The binder, an antibody Fv, covers a patch of helices, strands and loops on the BRCT domain of DNA ligase from Azobacteroides pseudotrichonymphae genomovar. CFP2, where charged and hydrophobic side chains lie together. All structures and outcomes here come from computed models of the interface, not from measurement.

Target: FIDNKLAGKTFIISGIFRKYSRDKYKELIENNGGKNVSSLSAKTDFILSGVNMGPVKLIKAQRFGIKIISEDEFLKMIE

Starting design: VH: EVQLVESGGGLVQPGGSLRLSCAASGFTFGDYYMHWVRQAPGKGLEWVAKIYPEYGLAYYADSVKGRFTISADTSKNTAYLQMNSLRAEDTAVYYCSRGLRRKNYMTLAYWGQGTLVTVSS VL: DIQMTQSPSSLSASVGDRVTITCRASQDIYDFLAWYQQKPGKAPKLLIYSASTLQSGVPSRFSGSRSGTDFTLTISSLQPEDFATYYCQQGASLYSVTFGQGTKVEIK

Modelled complex:
């Protein structure tokens, strides 16, 4: 069963999370029709950002205009 | 051809509430961040809030957190700012603005004409 | 929070003068800075984004530059329509926006 709430959206997972593991967030992305990617590009839609996101990813997000969302915001997107 | 039209400003007493609207046209509304920016009489620009309408992802300035709620209705191409517990220092012209592009959403390229909110006894 | 310190708060100039306005960021914001022009009773107008990229329709007498955390808006030859208030704005945090306090450019 795959929900379509994130259909066509690509995500990078970065940082340390409070509620779920990175693997669980990957599962949540995929179960809702999204795609977890391993590297940032101009085609990436969102960074799901925990605390302590590295500066290289932040700089790339700024350069590519990638939307940064917190874990609480991500969980709202899939409700 | 992007157009943004604010409405809903007026005179309100301290502690009161007011809802502002920003009617948008000329672009795919749900996929662009919308911002509210205010300017008190004779003062500079102060960012208030932003929303990504497709998912309702909202962020607020510390000065308004807990009192203001930004929202959007993609079926009406309209963003809203619900202002509660209003204070005299909330008196300002309120502008809505759209990000320059989908991938450059923190540059405020398109602006409405503004709507005046006056909070006074 | 990223603070933007804009200077001067006001200046007087004559038509034809070269005008320079500066903003300093409290931390590195790379090139994620915009400049706006605002005339009385009007909404702000985007002049420059990404520190130095001129917005479409903005005259070439406007330019922007960056040196570290210091950013400069330059008007090479001031025109009558350029008397206005100018704001810098950072967007580097990607969560929130911060403006400088503004610089009013007045007729000498």

Binder residues are marked HC (heavy chain) or LC (light chain), and unmarked residues are the target's. Numbering is sequential along each chain. Each candidate is made from and compared with the template, the best design so far.

The first candidate carries HC M106Q, at a CDR-H3 methionine with no consistent target contact. It is predicted to behave as a compromised binder, so the starting design remains the template. The complex cannot be modelled reliably, and the contacts offer no explanation.

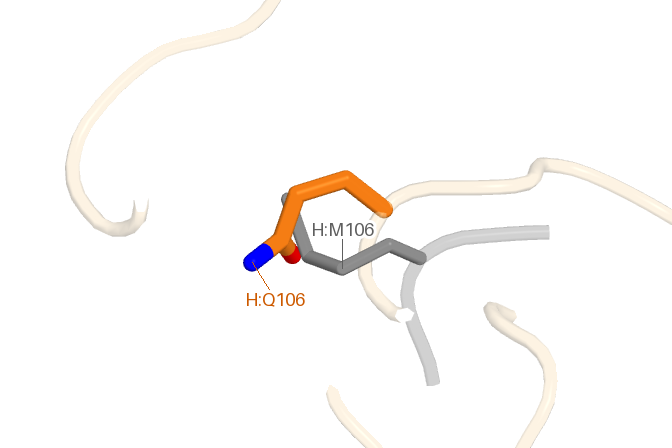
HC M106Q, with no target residue near enough to draw (close-ups show old side chains gray, new ones orange and target residues blue). Here and below, any dashes link polar atoms that lie close in one sampled model; a bond that most other predictions lack is treated as absent in the text.

HC Y59F comes with LC Y30L. HC Tyr59, in CDR-H2, rests against Glu73 and hydrogen-bonds to it and the Ile68 backbone, while LC Tyr30, in CDR-L1, touches Ile59. With both introduced, predicted binding declines. The binder's placement becomes uncertain, and neither edit can be singled out.

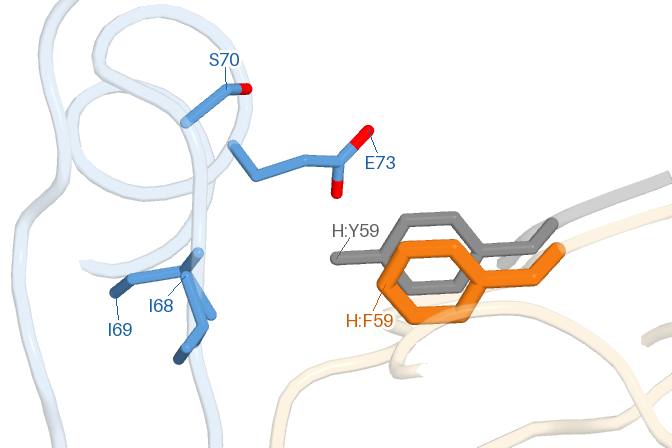
HC Y59F beside Ile68, Ile69, Ser70 and Glu73.

HC L57R replaces a CDR-H2 leucine that lies against Met77. Modelled with the target, this candidate is seemingly a weaker binder. No dependable pose emerges, but a charged group may suit the methionine's hydrophobic surface poorly.

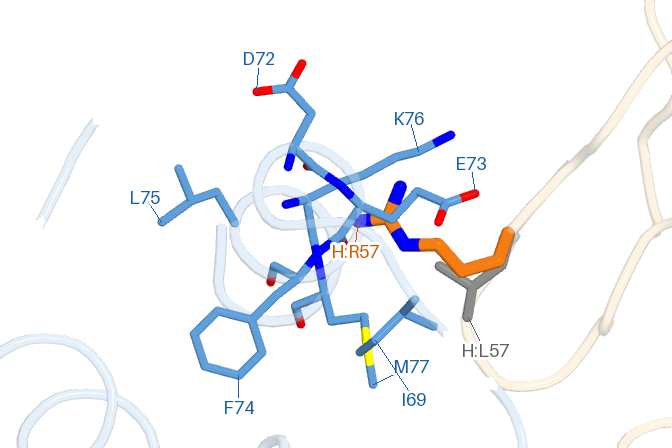
HC L57R, laid onto the template's pose, near Glu73, Lys76 and Met77.

HC Y59A removes the ring and hydroxyl that engage Ile68 and Glu73. It would seem to leave predicted affinity about where it was, and the template stays. The alanine makes no lasting contact and LC Leu94 loses Ala61, suggesting that the tyrosine brings little net benefit.

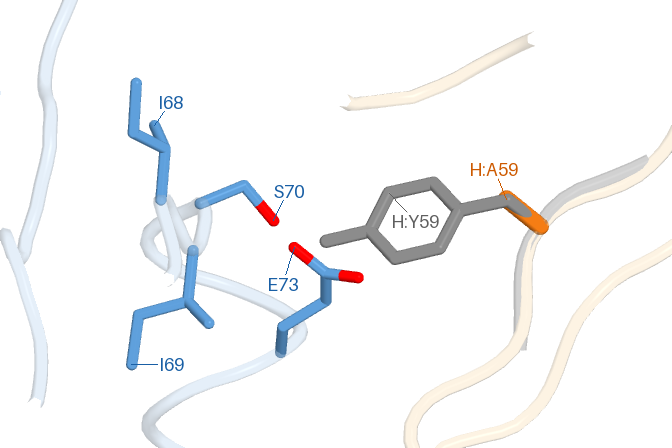
HC Y59A near Ile68 and Glu73.

HC Y59R exchanges the same tyrosine, with its bonds to Ile68 and Glu73, for a positive side chain. The candidate is predicted to behave as a greatly improved binder and becomes the template. The arginine forms a salt bridge with Glu73, although the HC Gly56 backbone loses its hydrogen bond to Lys76. Pairing the glutamate's charge probably gives what neither tyrosine nor alanine can.

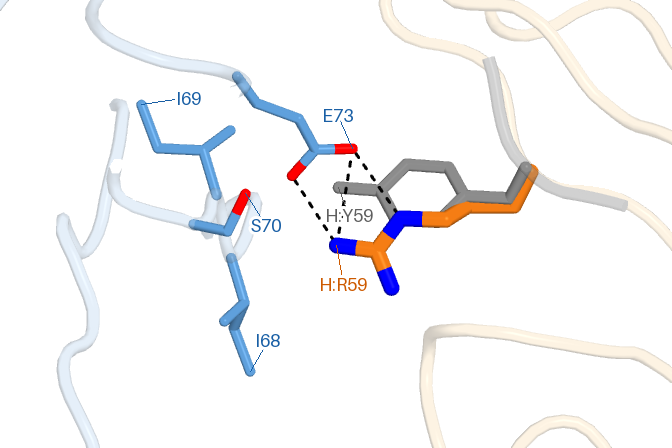
HC Y59R with Ile68 and Glu73.

LC F32I alters a CDR-L1 ring lying on Gln62 and Arg63, and LC A92D alters a CDR-L3 alanine with no stable contact in this template. When both are introduced, modelled binding declines. The isoleucine keeps only Gln62, the aspartate merely grazes it, and LC Leu94 loses Ala61 and Gln62. Thinner packing along this helix may be responsible.

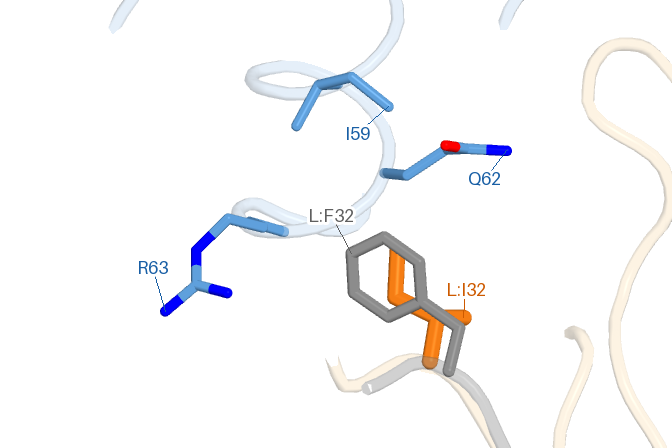
LC F32I beside Ile59, Gln62 and Arg63.

HC A58G trims a CDR-H2 alanine that only brushes Glu73. In the model, this is seemingly a weaker binder. The faint contact persists and HC Gly56 regains Lys76, but LC Asp31 loses its salt bridge with Arg63. Added backbone flexibility might shift how the Fv sits.

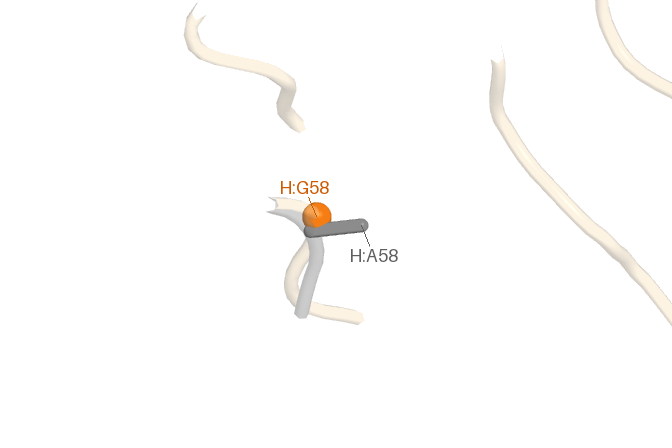
HC A58G, with no target residue close enough to show.

LC Y30I replaces the tyrosine resting on Ile59. It would seem to leave computed affinity roughly unchanged and is not kept. The isoleucine only skims Gln62 and Arg63, so the ring's contact appears dispensable.

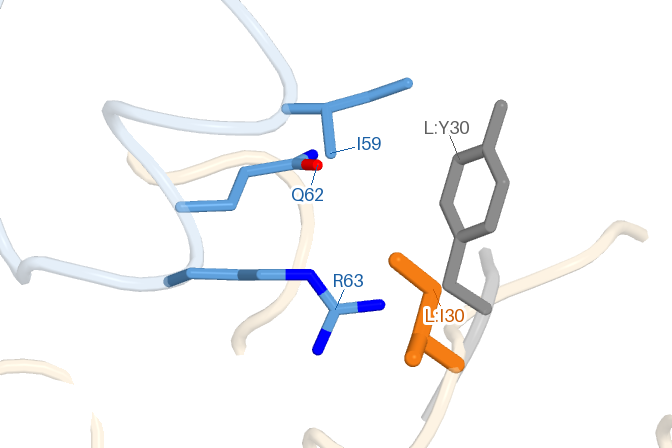
LC Y30I near Ile59, Gln62 and Arg63.

HC Y55P changes a CDR-H2 tyrosine that nestles among Leu6, Lys9, Phe46 and Met77 and hydrogen-bonds to the Lys5 backbone. The candidate is predicted to be a severely compromised binder. Its position on the target is unresolved. Proline can supply neither the aromatic surface nor the hydroxyl, and may also distort the loop.

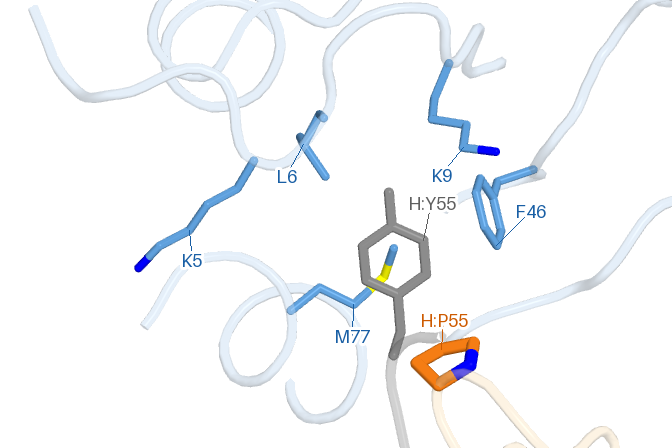
HC Y55P among Lys5, Leu6, Lys9, Phe46 and Met77.

HC Y105Q is paired with LC Y30M. HC Tyr105, in CDR-H3, lies against Gly65 and Lys67 and hydrogen-bonds to the Ile66 backbone, while LC Tyr30 meets Ile59. With both in the template, predicted binding falls sharply. The methionine reaches Ile59 and Gln62, but the glutamine holds nothing consistently and LC Leu94 loses Ala61. Since LC Tyr30 tolerates isoleucine, losing HC Tyr105 is the likelier cause, though that edit is not isolated.

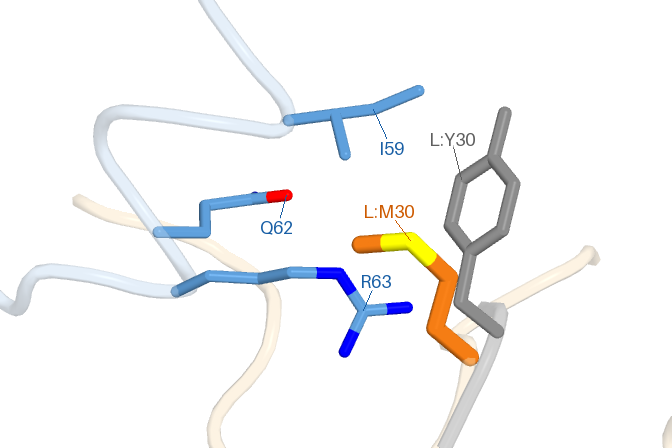
LC Y30M beside Ile59, Gln62 and Arg63.

HC R59Y reverts the arginine paired with Glu73, while HC R102K changes a CDR-H3 residue at the fringe of Gly65 and Lys67. The pair would seem to leave predicted affinity lower. The tyrosine recovers its old contacts, the lysine stays peripheral, and HC Leu57 slips off Glu73. The missing salt bridge is the probable cost, consistent with HC Y59R alone.

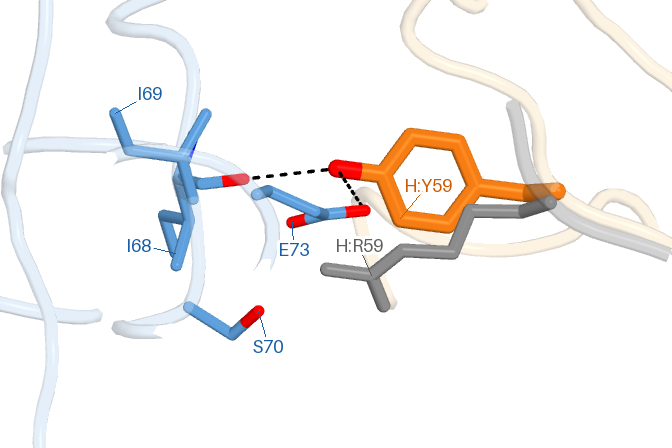
HC R59Y near Ile68 and Glu73.

HC Y33F takes the hydroxyl from a CDR-H1 tyrosine lying against Lys67. The modelled candidate is seemingly a weaker binder. Phenylalanine still meets Lys67, so the contacts do not explain the hydroxyl's apparent value.

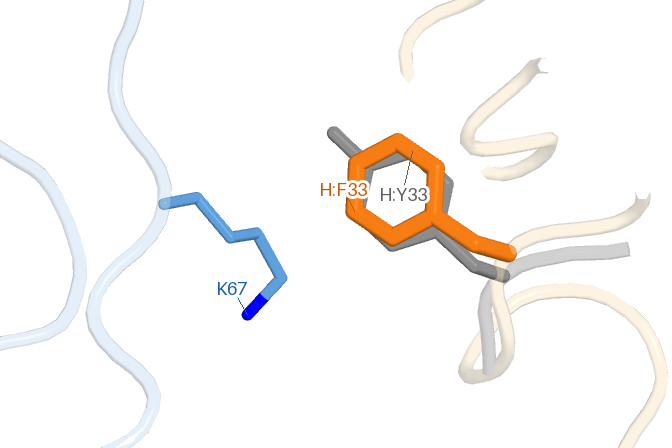
HC Y33F beside Lys67.

LC F32G removes the ring covering Gln62 and Arg63, and LC G91E adds an acid at a CDR-L3 position without regular contact. This candidate is expected to behave as a much poorer binder. The new glycine scarcely reaches Gln62 and the glutamate finds no partner, though HC Gly56 regains Lys76. Lost packing and an unpaired charge could both contribute.

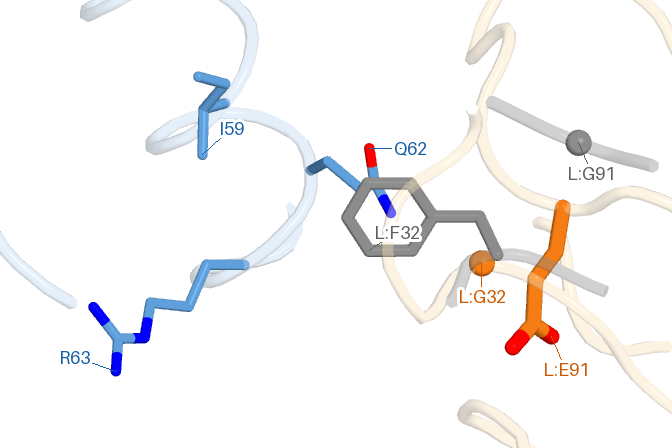
LC F32G and LC G91E with Ile59, Gln62 and Arg63.

LC D31E lengthens the CDR-L1 acid paired with Arg63, and LC S93L replaces a CDR-L3 serine that has no settled partner. When both are introduced, predicted binding improves, and this candidate becomes the template. The salt bridge survives, while LC Leu93 meets Leu58 and Ile59 and hydrogen-bonds through its backbone to Gln62. LC Phe32 gains Ile59 and the LC Gly91 backbone bonds to Gln62, whereas HC Lys103 loses the Thr44 backbone and LC Leu94 loses Ala61. Fuller hydrophobic coverage of the helix is a plausible reason, but the edits' shares cannot be separated.

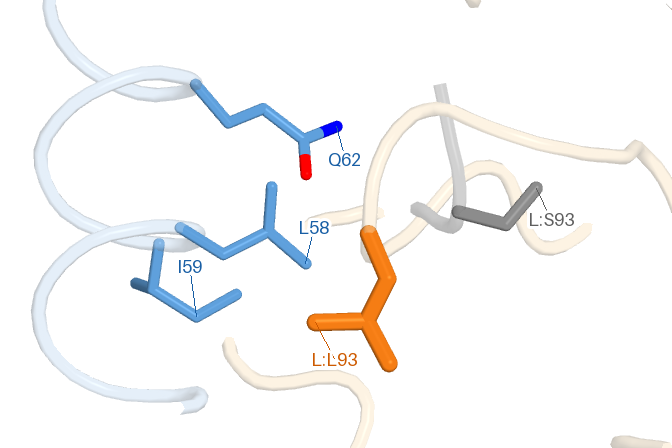
LC S93L beside Leu58, Ile59 and Gln62.

LC A92I enlarges the neighbouring alanine, which now just grazes Gln62. Modelled in complex, it is seemingly a stronger binder, and it is the new template. The isoleucine takes over Ile59 from LC Leu93, which settles against Gln62 and Ile68. HC Lys103 recovers Thr44, while HC Leu57 loses Ile69 and LC Leu94 loses Gln62. The adjacent aliphatic side chains probably cover the hydrophobic patch more snugly.

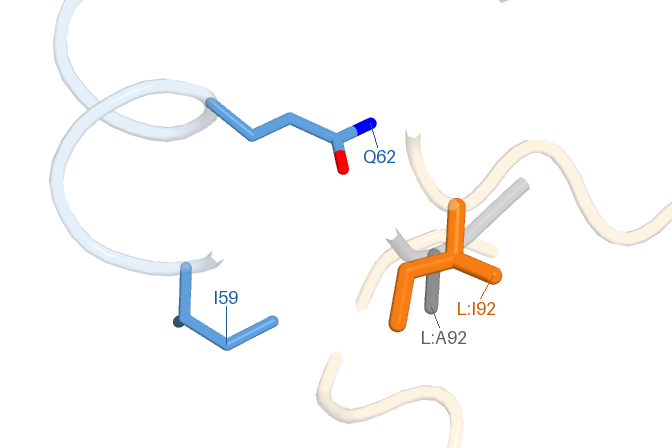
LC A92I with Ile59 and Gln62.

HC Y52R replaces a CDR-H2 ring against Lys67, and LC L93Y replaces the leucine touching Leu58, Gln62 and Ile68. Together they would seem to leave predicted affinity far lower. The arginine still touches Lys67, bringing like charges together. The new tyrosine keeps Leu58 and the backbone bond to Gln62 but trades its other packing for Ile59. LC Phe32 gains Arg63, and HC Lys103 loses Thr44. Repulsion, altered fit or both may be at work.

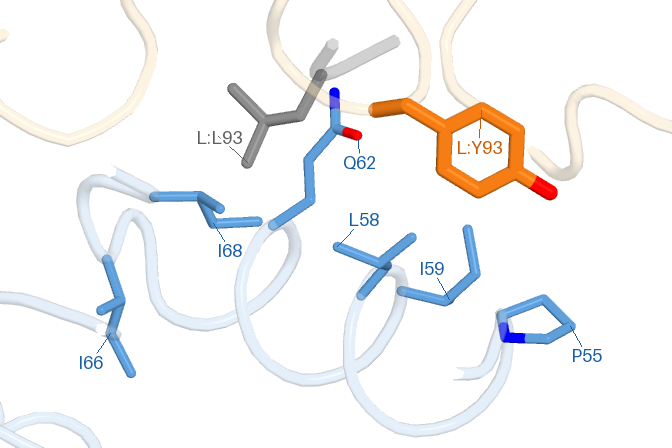
LC L93Y among Leu58, Ile59, Gln62 and Ile68.

LC E31N swaps the acid paired with Arg63 for a shorter, neutral amide. The candidate is predicted to behave as a badly compromised binder. Asparagine makes no sustained contact. Because aspartate, of similar size, does form the salt bridge, charge is probably what matters.

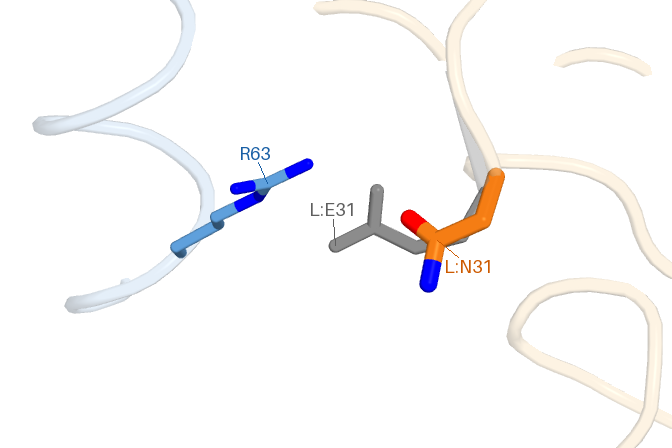
LC E31N beside Arg63.

The best design overall carries HC Y59R with LC D31E, LC A92I and LC S93L. Its interface is modelled with confidence, and it is predicted to bind far better than the start.

Final design: VH: EVQLVESGGGLVQPGGSLRLSCAASGFTFGDYYMHWVRQAPGKGLEWVAKIYPEYGLARYADSVKGRFTISADTSKNTAYLQMNSLRAEDTAVYYCSRGLRRKNYMTLAYWGQGTLVTVSS VL: DIQMTQSPSSLSASVGDRVTITCRASQDIYEFLAWYQQKPGKAPKLLIYSASTLQSGVPSRFSGSRSGTDFTLTISSLQPEDFATYYCQQGILLYSVTFGQGTKVEIK

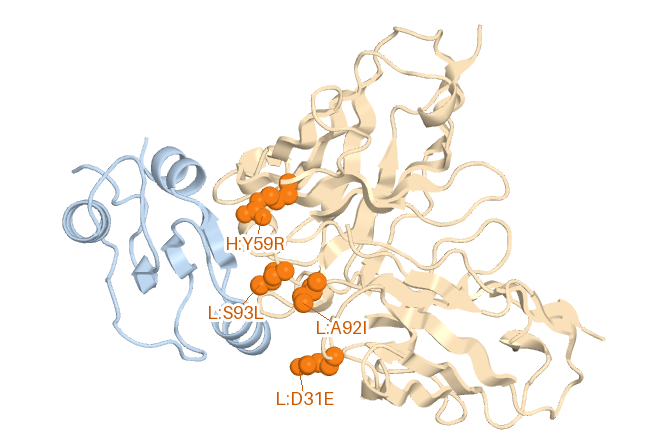
The final complex, with the target pale blue, the binder pale orange and side chains that differ from the start as orange spheres.

The predictions favor a binder that answers this target's charges: arginine at HC 59 for Glu73 and an acid at LC 31 for Arg63. HC Glu54 likewise pairs with Lys9, though no candidate tests it. They also favor tyrosine at HC 55, among Leu6, Phe46 and Met77, and around Lys67 at HC 33, HC 52 and HC 105, the last two judged only from paired edits. Over Leu58, Ile59, Gln62 and Ile68, the preferred surface is hydrophobic, with isoleucine at LC 92 and, again from paired edits, leucine at LC 93 and phenylalanine at LC 32. LC 30 appears more tolerant.

The models argue against neutralizing either tested salt bridge, placing positive charge beside Lys67 or Met77, and stripping the aromatic anchors. Even HC Ala58 and HC Met106, which hardly meet the target, fare better unchanged than with the replacements tried.